Target, a ribbon-helix-helix domain-containing protein from Alphaproteobacteria: MSDLVKRSFTLSGHRTSVALEPEFWTVLERMAADVPLASLVARLDASRPANRPLASALRVAALQFVKHDRDRQGNLAPQA

Starting design, an 83-residue minibinder: EESLLEQLERLLERLAKRLAKVDPPIKAILKIIEKALKRAKSSSSSSSSESEFEIAREAFKENGLEDIFEILVLLIEILIEED

A model of the two together, with the target as the first chain:
């Protein structure tokens, strides 16, 4: 029933669990590239607004990365 | 390897199934979001489309799903730009 994948991180000295749809984890791993996923998550957690849950910040960051990645790859030919 | 766009389309289906309980029906909500985003890009104005968007946003907020609503908006925005 649940399509969420749960992963745990130590953030600011606390264990935090984040459940995201698997497609988000795939994008976040791609976004992290050769940096550990935990390091990316910690950076996004530190930069998120206090009123925004971590899972929401991760989802937004992932989708914004896809938009930027699409522009880099799919929009190489804005000549038409 | 599955493309990011294929993954995002599957993600939208997952979210739609998970949100089937939200009133109004998820299909109507997706149409409302799509219409509002296309209007914003074209700079045409329509008060009814923007009112429907805010009504849908409030329904998600009342169900504790405002963050999911934001994600739906971003997903549809990406998918519109691919077309």

The site lay mainly on two helical stretches of the target. Binder helix 1 met the region around target E21, E23 and F24, while binder helix 4 ran along hydrophobic target V60, L63 and V66, flanked by basic R52, K67 and R70. Every structure and effect described here was computed by a prediction model, and none was measured.

## Round 1

The first substitutions were L5I and R18Q. Binder L5 had no stable target contact, while R18 formed a salt bridge with target E21 but also sat near the positive charge of target R59. Through this pair, predicted affinity rose, and the variant became the current lead.

Binder I5 made no stable contact either, and Q18 only grazed target S2. Binder L4 gained packing on target V27, while R10 and R14 lost some contacts. Relief of repulsion from target R59 may have helped, though neither substitution was tested alone.

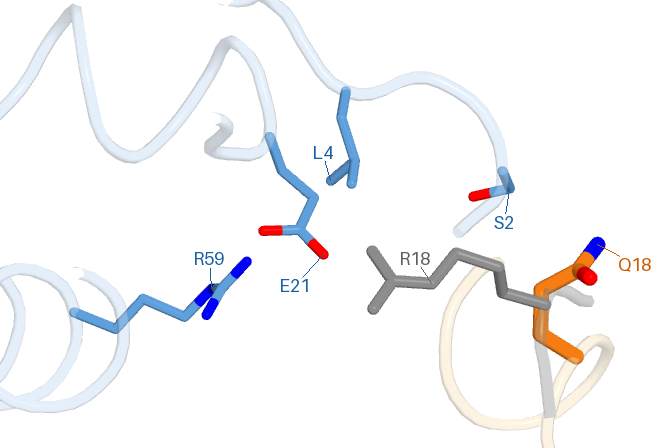
R18Q near target S2, L4, E21 and R59, with the old side chain gray, the new one orange and target residues blue. Here and below, any dashes link polar atoms that lie close in one sampled model; a bond that most other predictions lack is treated as absent in the text.

## Round 2

Next came E70D and I78M. Binder E70 formed a salt bridge with target R52 and rested on V60, and binder I78 packed against target L63, V66 and K67. The substitutions rendered the binder much less potent in the prediction and were dropped.

The model could not place the variant reliably. Both changes look conservative, but aspartate has a shorter reach than glutamate, and methionine replaces a branched side chain with a flexible one. Either could have spoiled the fit.

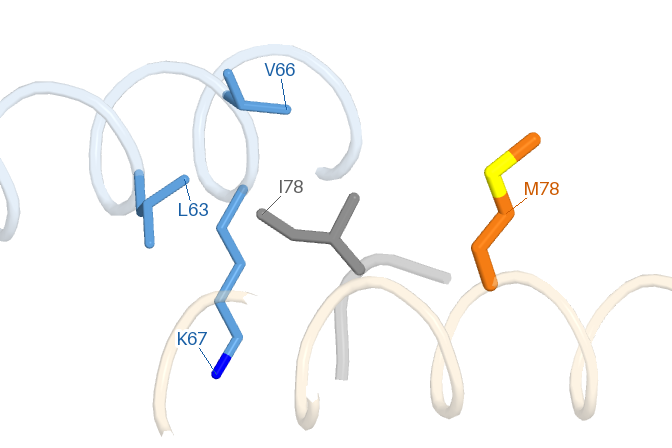
I78M overlaid on the earlier pose, with target L63, V66 and K67.

## Round 3

This round combined L74K, E81R and E82D. Binder L74 lay against target V60 and L63, E81 sat near the like-charged target D71, and E82 brushed target R70. When binding was modelled, the result was a large loss relative to the current lead, which was retained.

No dependable pose emerged. L74K was the likeliest cause, since pressing a charge against hydrophobic side chains costs it water without supplying a partner.

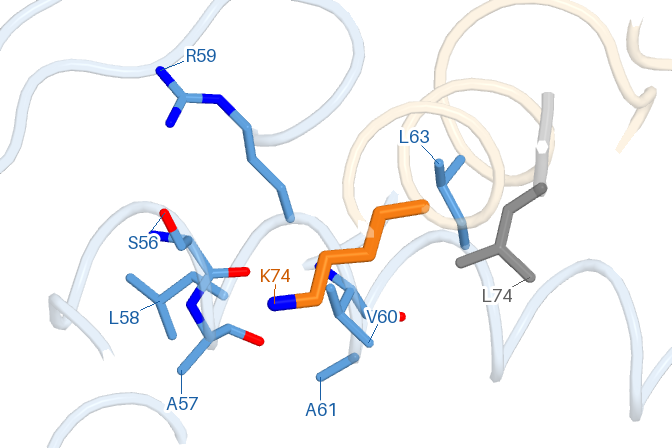
L74K overlaid on the earlier pose, with target residues including R59, V60 and L63.

## Round 4

I33L and D67F were tried together. Binder I33, in helix 2, lacked steady target contact, while D67 touched and hydrogen-bonded to target S56. As for this pair, the binder ended up with better predicted binding, and both were carried forward.

Binder F67 spread across target R52, P53 and S56, L33 stayed out of the interface, and L4 lost contact with target R30. An aromatic ring can lie well against proline and arginine, so broader packing plausibly outweighed the lost hydrogen bond, though I33L may have contributed.

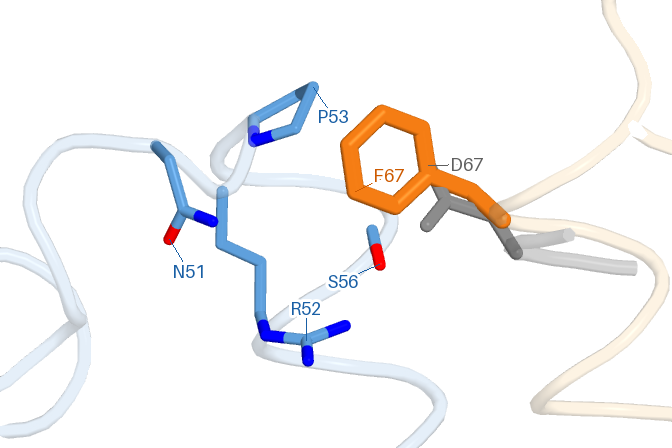
D67F beside target N51, R52, P53 and S56.

## Round 5

The substitutions here were L11K and Q18V. Binder L11 nestled against target E21, E23 and F24, while Q18 skimmed target M1 and S2. The expected effect on affinity was strongly detrimental, so neither was kept.

The variant's placement was uncertain. Nearby glutamates might seem to invite lysine, but leucine probably served to cover the ring of target F24 and the nonpolar stems of those acids.

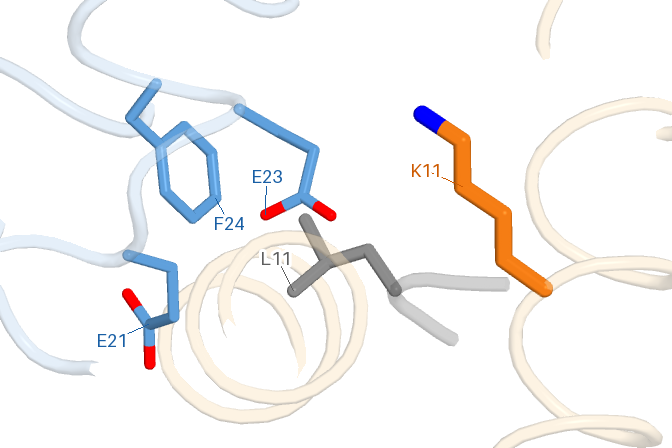
L11K overlaid on the earlier pose, with target E21, E23 and F24.

## Round 6

R14I was paired with E70Y. Binder R14 formed salt bridges with target D3 and E23, and binder E70 with target R52. The variant was predicted to associate far less readily than the current lead and was set aside.

There was no trustworthy pose to inspect. Neither new residue could preserve a salt bridge, so both binding helices presumably lost charge pairing at once.

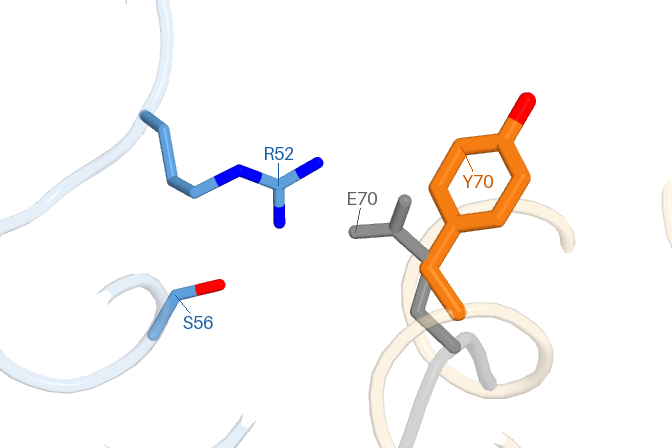
E70Y overlaid on the earlier pose, with target R52 and S56.

## Round 7

This round introduced E1S, at the binder's N-terminus, and K38R, in helix 2. Neither original residue touched the target consistently. With these substitutions, predicted affinity rose, and both joined the current lead.

The new residues also stayed clear of the target, although binder L74 picked up packing on target Q64. The contacts offered no clear explanation for the gain.

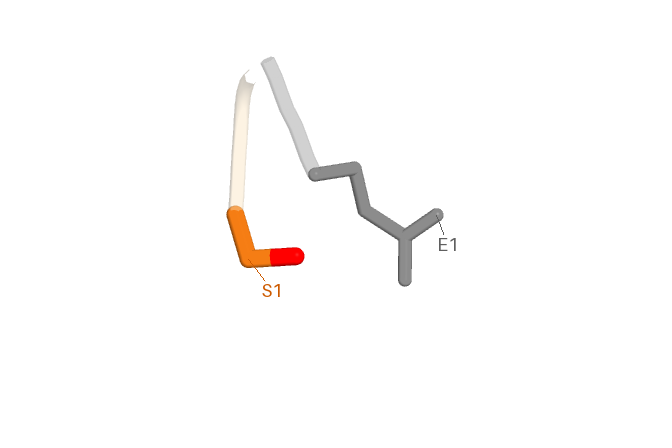
E1S, with no target residue close enough to be drawn.

## Round 8

Q18N and E70L followed. Binder Q18 lightly touched target S2, while E70 paired with target R52 and packed on V60. The substitutions left the binder far less potent in the model and were discarded.

No reliable complex was obtained. Leucine might have suited target V60 but could not pair with R52. Together with the aspartate and tyrosine variants, this suggested that binder position 70 needed both glutamate's charge and its length, although each came with another change.

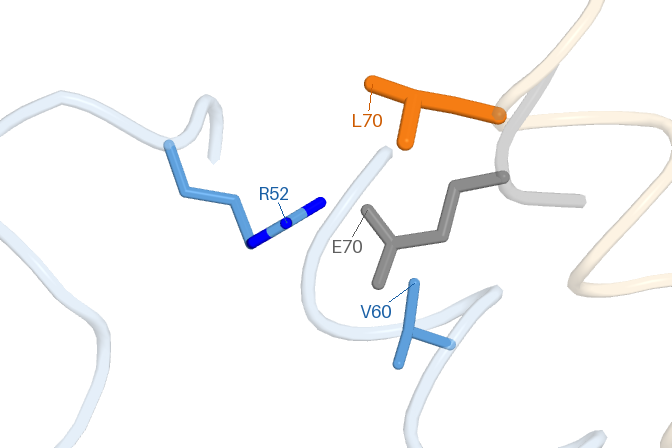
E70L overlaid on the earlier pose, with target R52 and V60.

## Round 9

The next pair was L11P and F67I. Binder L11 rested on target E21, E23 and F24, and F67 covered target R52, P53 and S56. Modelled binding showed a large loss, and the current lead stood.

The model found no convincing arrangement. Proline lacks the backbone NH needed within a helix and may have distorted helix 1, while isoleucine lacks the flat face of phenylalanine.

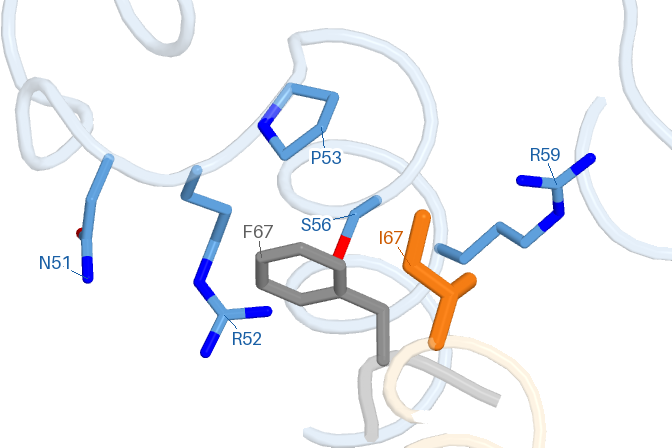
F67I overlaid on the earlier pose, with target residues including R52, P53 and S56.

## Round 10

This variant carried R14Y, I78V and E81H. Binder R14 formed a salt bridge with target E23, and packed on target M1 while hydrogen-bonding to its backbone. Binder I78 lay against target L63, V66 and K67. Both I78 and E81 made backbone hydrogen bonds with target R70, and E81 also packed on it, near target D71. The binder ended up with far worse predicted binding, and the set was dropped.

Its pose was unresolved. Tyrosine removed a positive charge and valine shrank a hydrophobic contact, but the blame could not be apportioned.

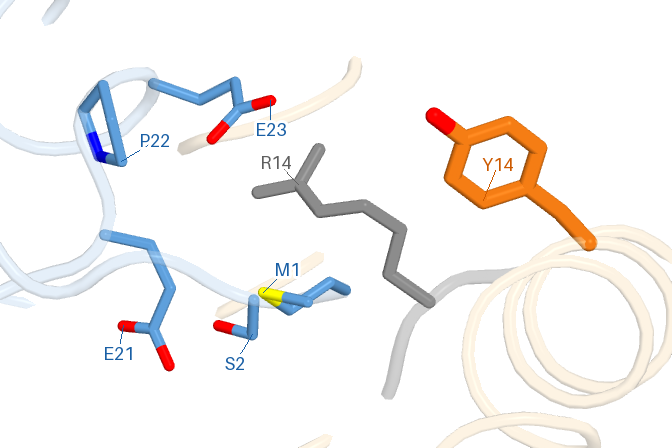
R14Y overlaid on the earlier pose, with target M1, S2, E21, P22 and E23.

## Round 11

R14Y was next combined with E82K. Binder R14 engaged target M1 and E23 as before, and E82 formed a salt bridge with target R70. The predicted effect on affinity was severely detrimental, leaving the current lead in place.

Again the binder could not be positioned with confidence. Besides losing the arginine's pairing, it would have presented a lysine to target R70, probably turning attraction into repulsion.

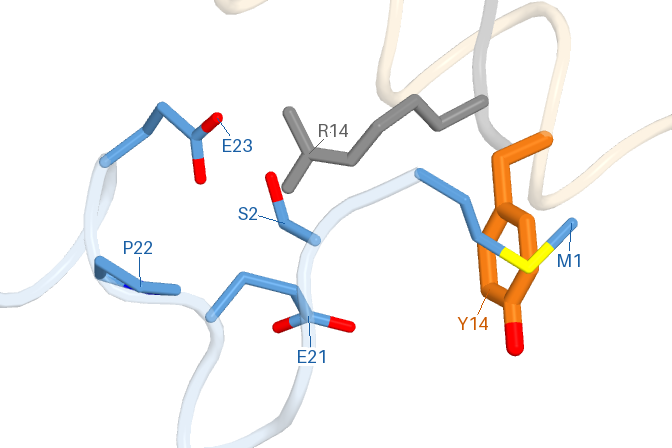
R14Y near target M1, S2, E21, P22 and E23.

## Round 12

The substitutions were L11F and E81R. Binder L11 contacted target E21, E23 and F24, while E81 lay against target R70 and near D71. This variant was expected to associate much less readily and was not kept.

Binder F11 retained target E21 and F24 but lost E23, which binder Q7 now touched. Binder R81 packed on target R70, bringing like charges together. Binder F67 also lost target S56, and I71 lost target V60. The bulkier ring, the repulsion or both may have shifted the binder out of register.

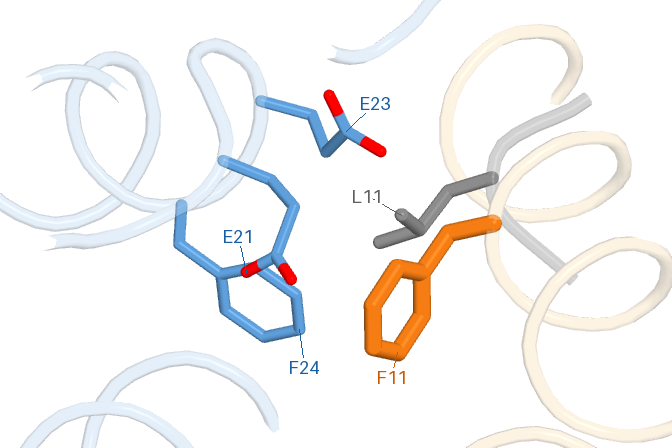
L11F against target E21, E23 and F24.

## Round 13

R14H, Q18I and E82Q came together. Binder R14 engaged target M1 and E23, Q18 grazed target S2, and E82 paired with target R70. Through these changes, predicted affinity fell sharply, and none was adopted.

Binder H14 packed on target M1 and S2 without a salt bridge, I18 had no stable contact, and Q82 only brushed target R70. Binder L8, I71 and E77 lost contacts with target L63, V60 and K67, respectively. Every variant lacking binder R14 had fared much worse in the model, pointing to its long, charged side chain as important, though it was never replaced alone.

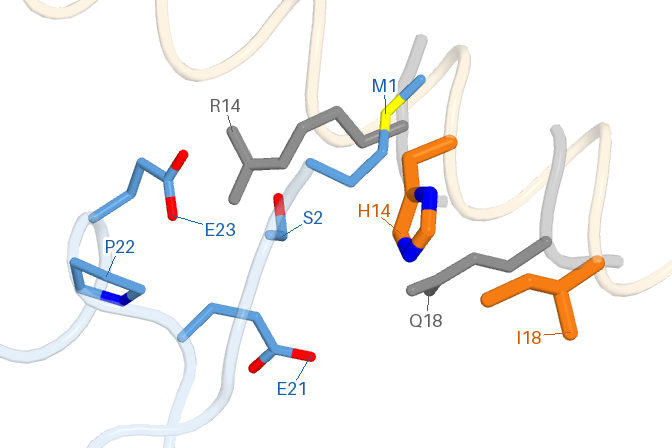
R14H and Q18I near target M1, S2, E21, P22 and E23.

## Round 14

This round tested Q18K, S51A and E82A. Binder Q18 made slight contact with target S2, S51 in helix 3 had no steady partner, and E82 formed a salt bridge with target R70. The set rendered the binder more potent in the prediction and became the current lead.

Binder K18 formed salt bridges with target D3 and E21, without the close approach to R59 seen for the original arginine. Binder A51 made no stable contact and A82 scarcely reached target R70, while L8 and L74 lost some packing. The new charge pairs may have helped, and the bridge from binder E82 was apparently dispensable.

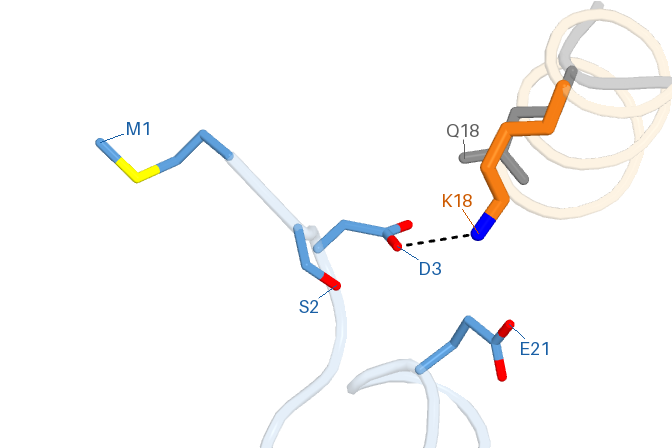
Q18K near target M1, S2, D3 and E21.

## Round 15

K18Q was combined with S45D and L72F. Binder K18 paired with target D3 and E21, whereas S45 and L72 had no steady target contacts. Computed binding came out roughly at parity with the current lead, which was retained.

Binder Q18 just touched target D3, and D45 and F72 remained outside the interface. Binder L8 gained packing on target V66, and L15 on target E21. Either these contacts compensated or the lysine's bridges were worth little, which cautioned against crediting the previous gain to Q18K alone.

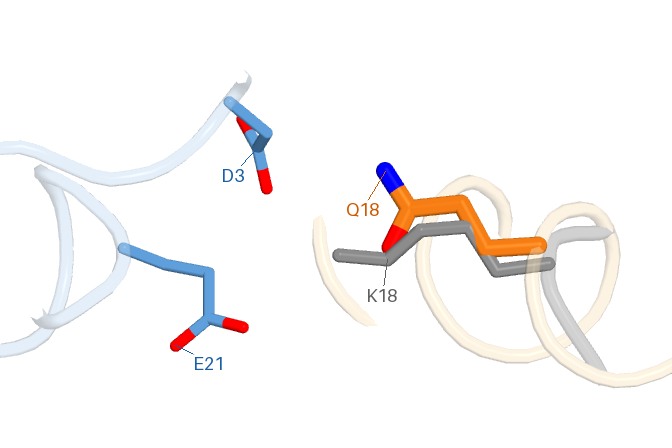
K18Q beside target D3 and E21.

## Round 16

The substitutions were I32D, I68M and I71T. Binder I32 and I68 lacked stable target contacts, while I71 packed on target R59, V60 and L63. The binder ended up with about the same predicted binding, and the changes were not carried forward.

Binder T71 packed on target F24 and R59, M68 grazed target R59, and D32 made no steady contact. Binder L15 gained packing on target E21. Threonine keeps isoleucine's branching near the backbone, which may have let it settle against different neighbours.

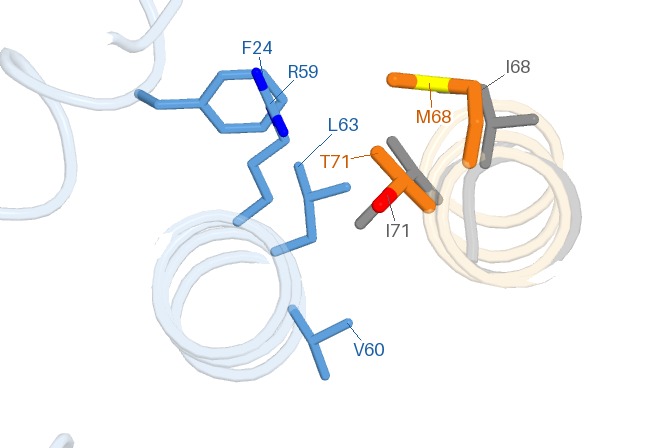
I71T and I68M with target F24, R59, V60 and L63.

## The final design

The best design overall came from round 14: SESLIEQLERLLERLAKKLAKVDPPIKAILKILEKALRRAKSSSSSSSSEAEFEIAREAFKENGLEFIFEILVLLIEILIEAD

It differed from the start by E1S, L5I, R18K, I33L, K38R, S51A, D67F and E82A. Its predicted binding was far better, and its interface was modelled with confidence, with binder L4 on target V27 and R30 and binder I5 now reaching target R70.

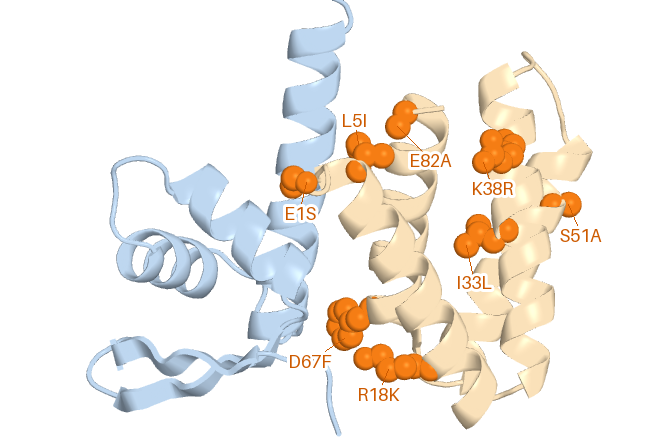
The final complex, with the target pale blue, the binder pale orange and side chains that differ from the start as orange spheres.

## What the target wanted

The predictions favored a hydrophobic core bordered by matched charges, with the caveat that substitutions were always tested in groups. On binder helix 1, they favored leucine at 11 against target F24 and arginine at 14 facing target D3 and E23. Position 18 accepted lysine or glutamine.

On binder helix 4, they favored an aromatic ring at 67 over target R52 and P53, glutamate at 70 reaching target R52, and aliphatic L74 and I78 along target V60, L63 and V66. Binder L75 on target L63 and the bridge from binder E77 to target K67 completed the interface but were never varied. Position 71 tolerated threonine, and 82 tolerated alanine.

The predictions argued against charge at binder positions 11 or 74, proline or extra bulk at 11, replacing R14, reshaping E70 or I78, and putting positive residues at 81 or 82 beside target R70.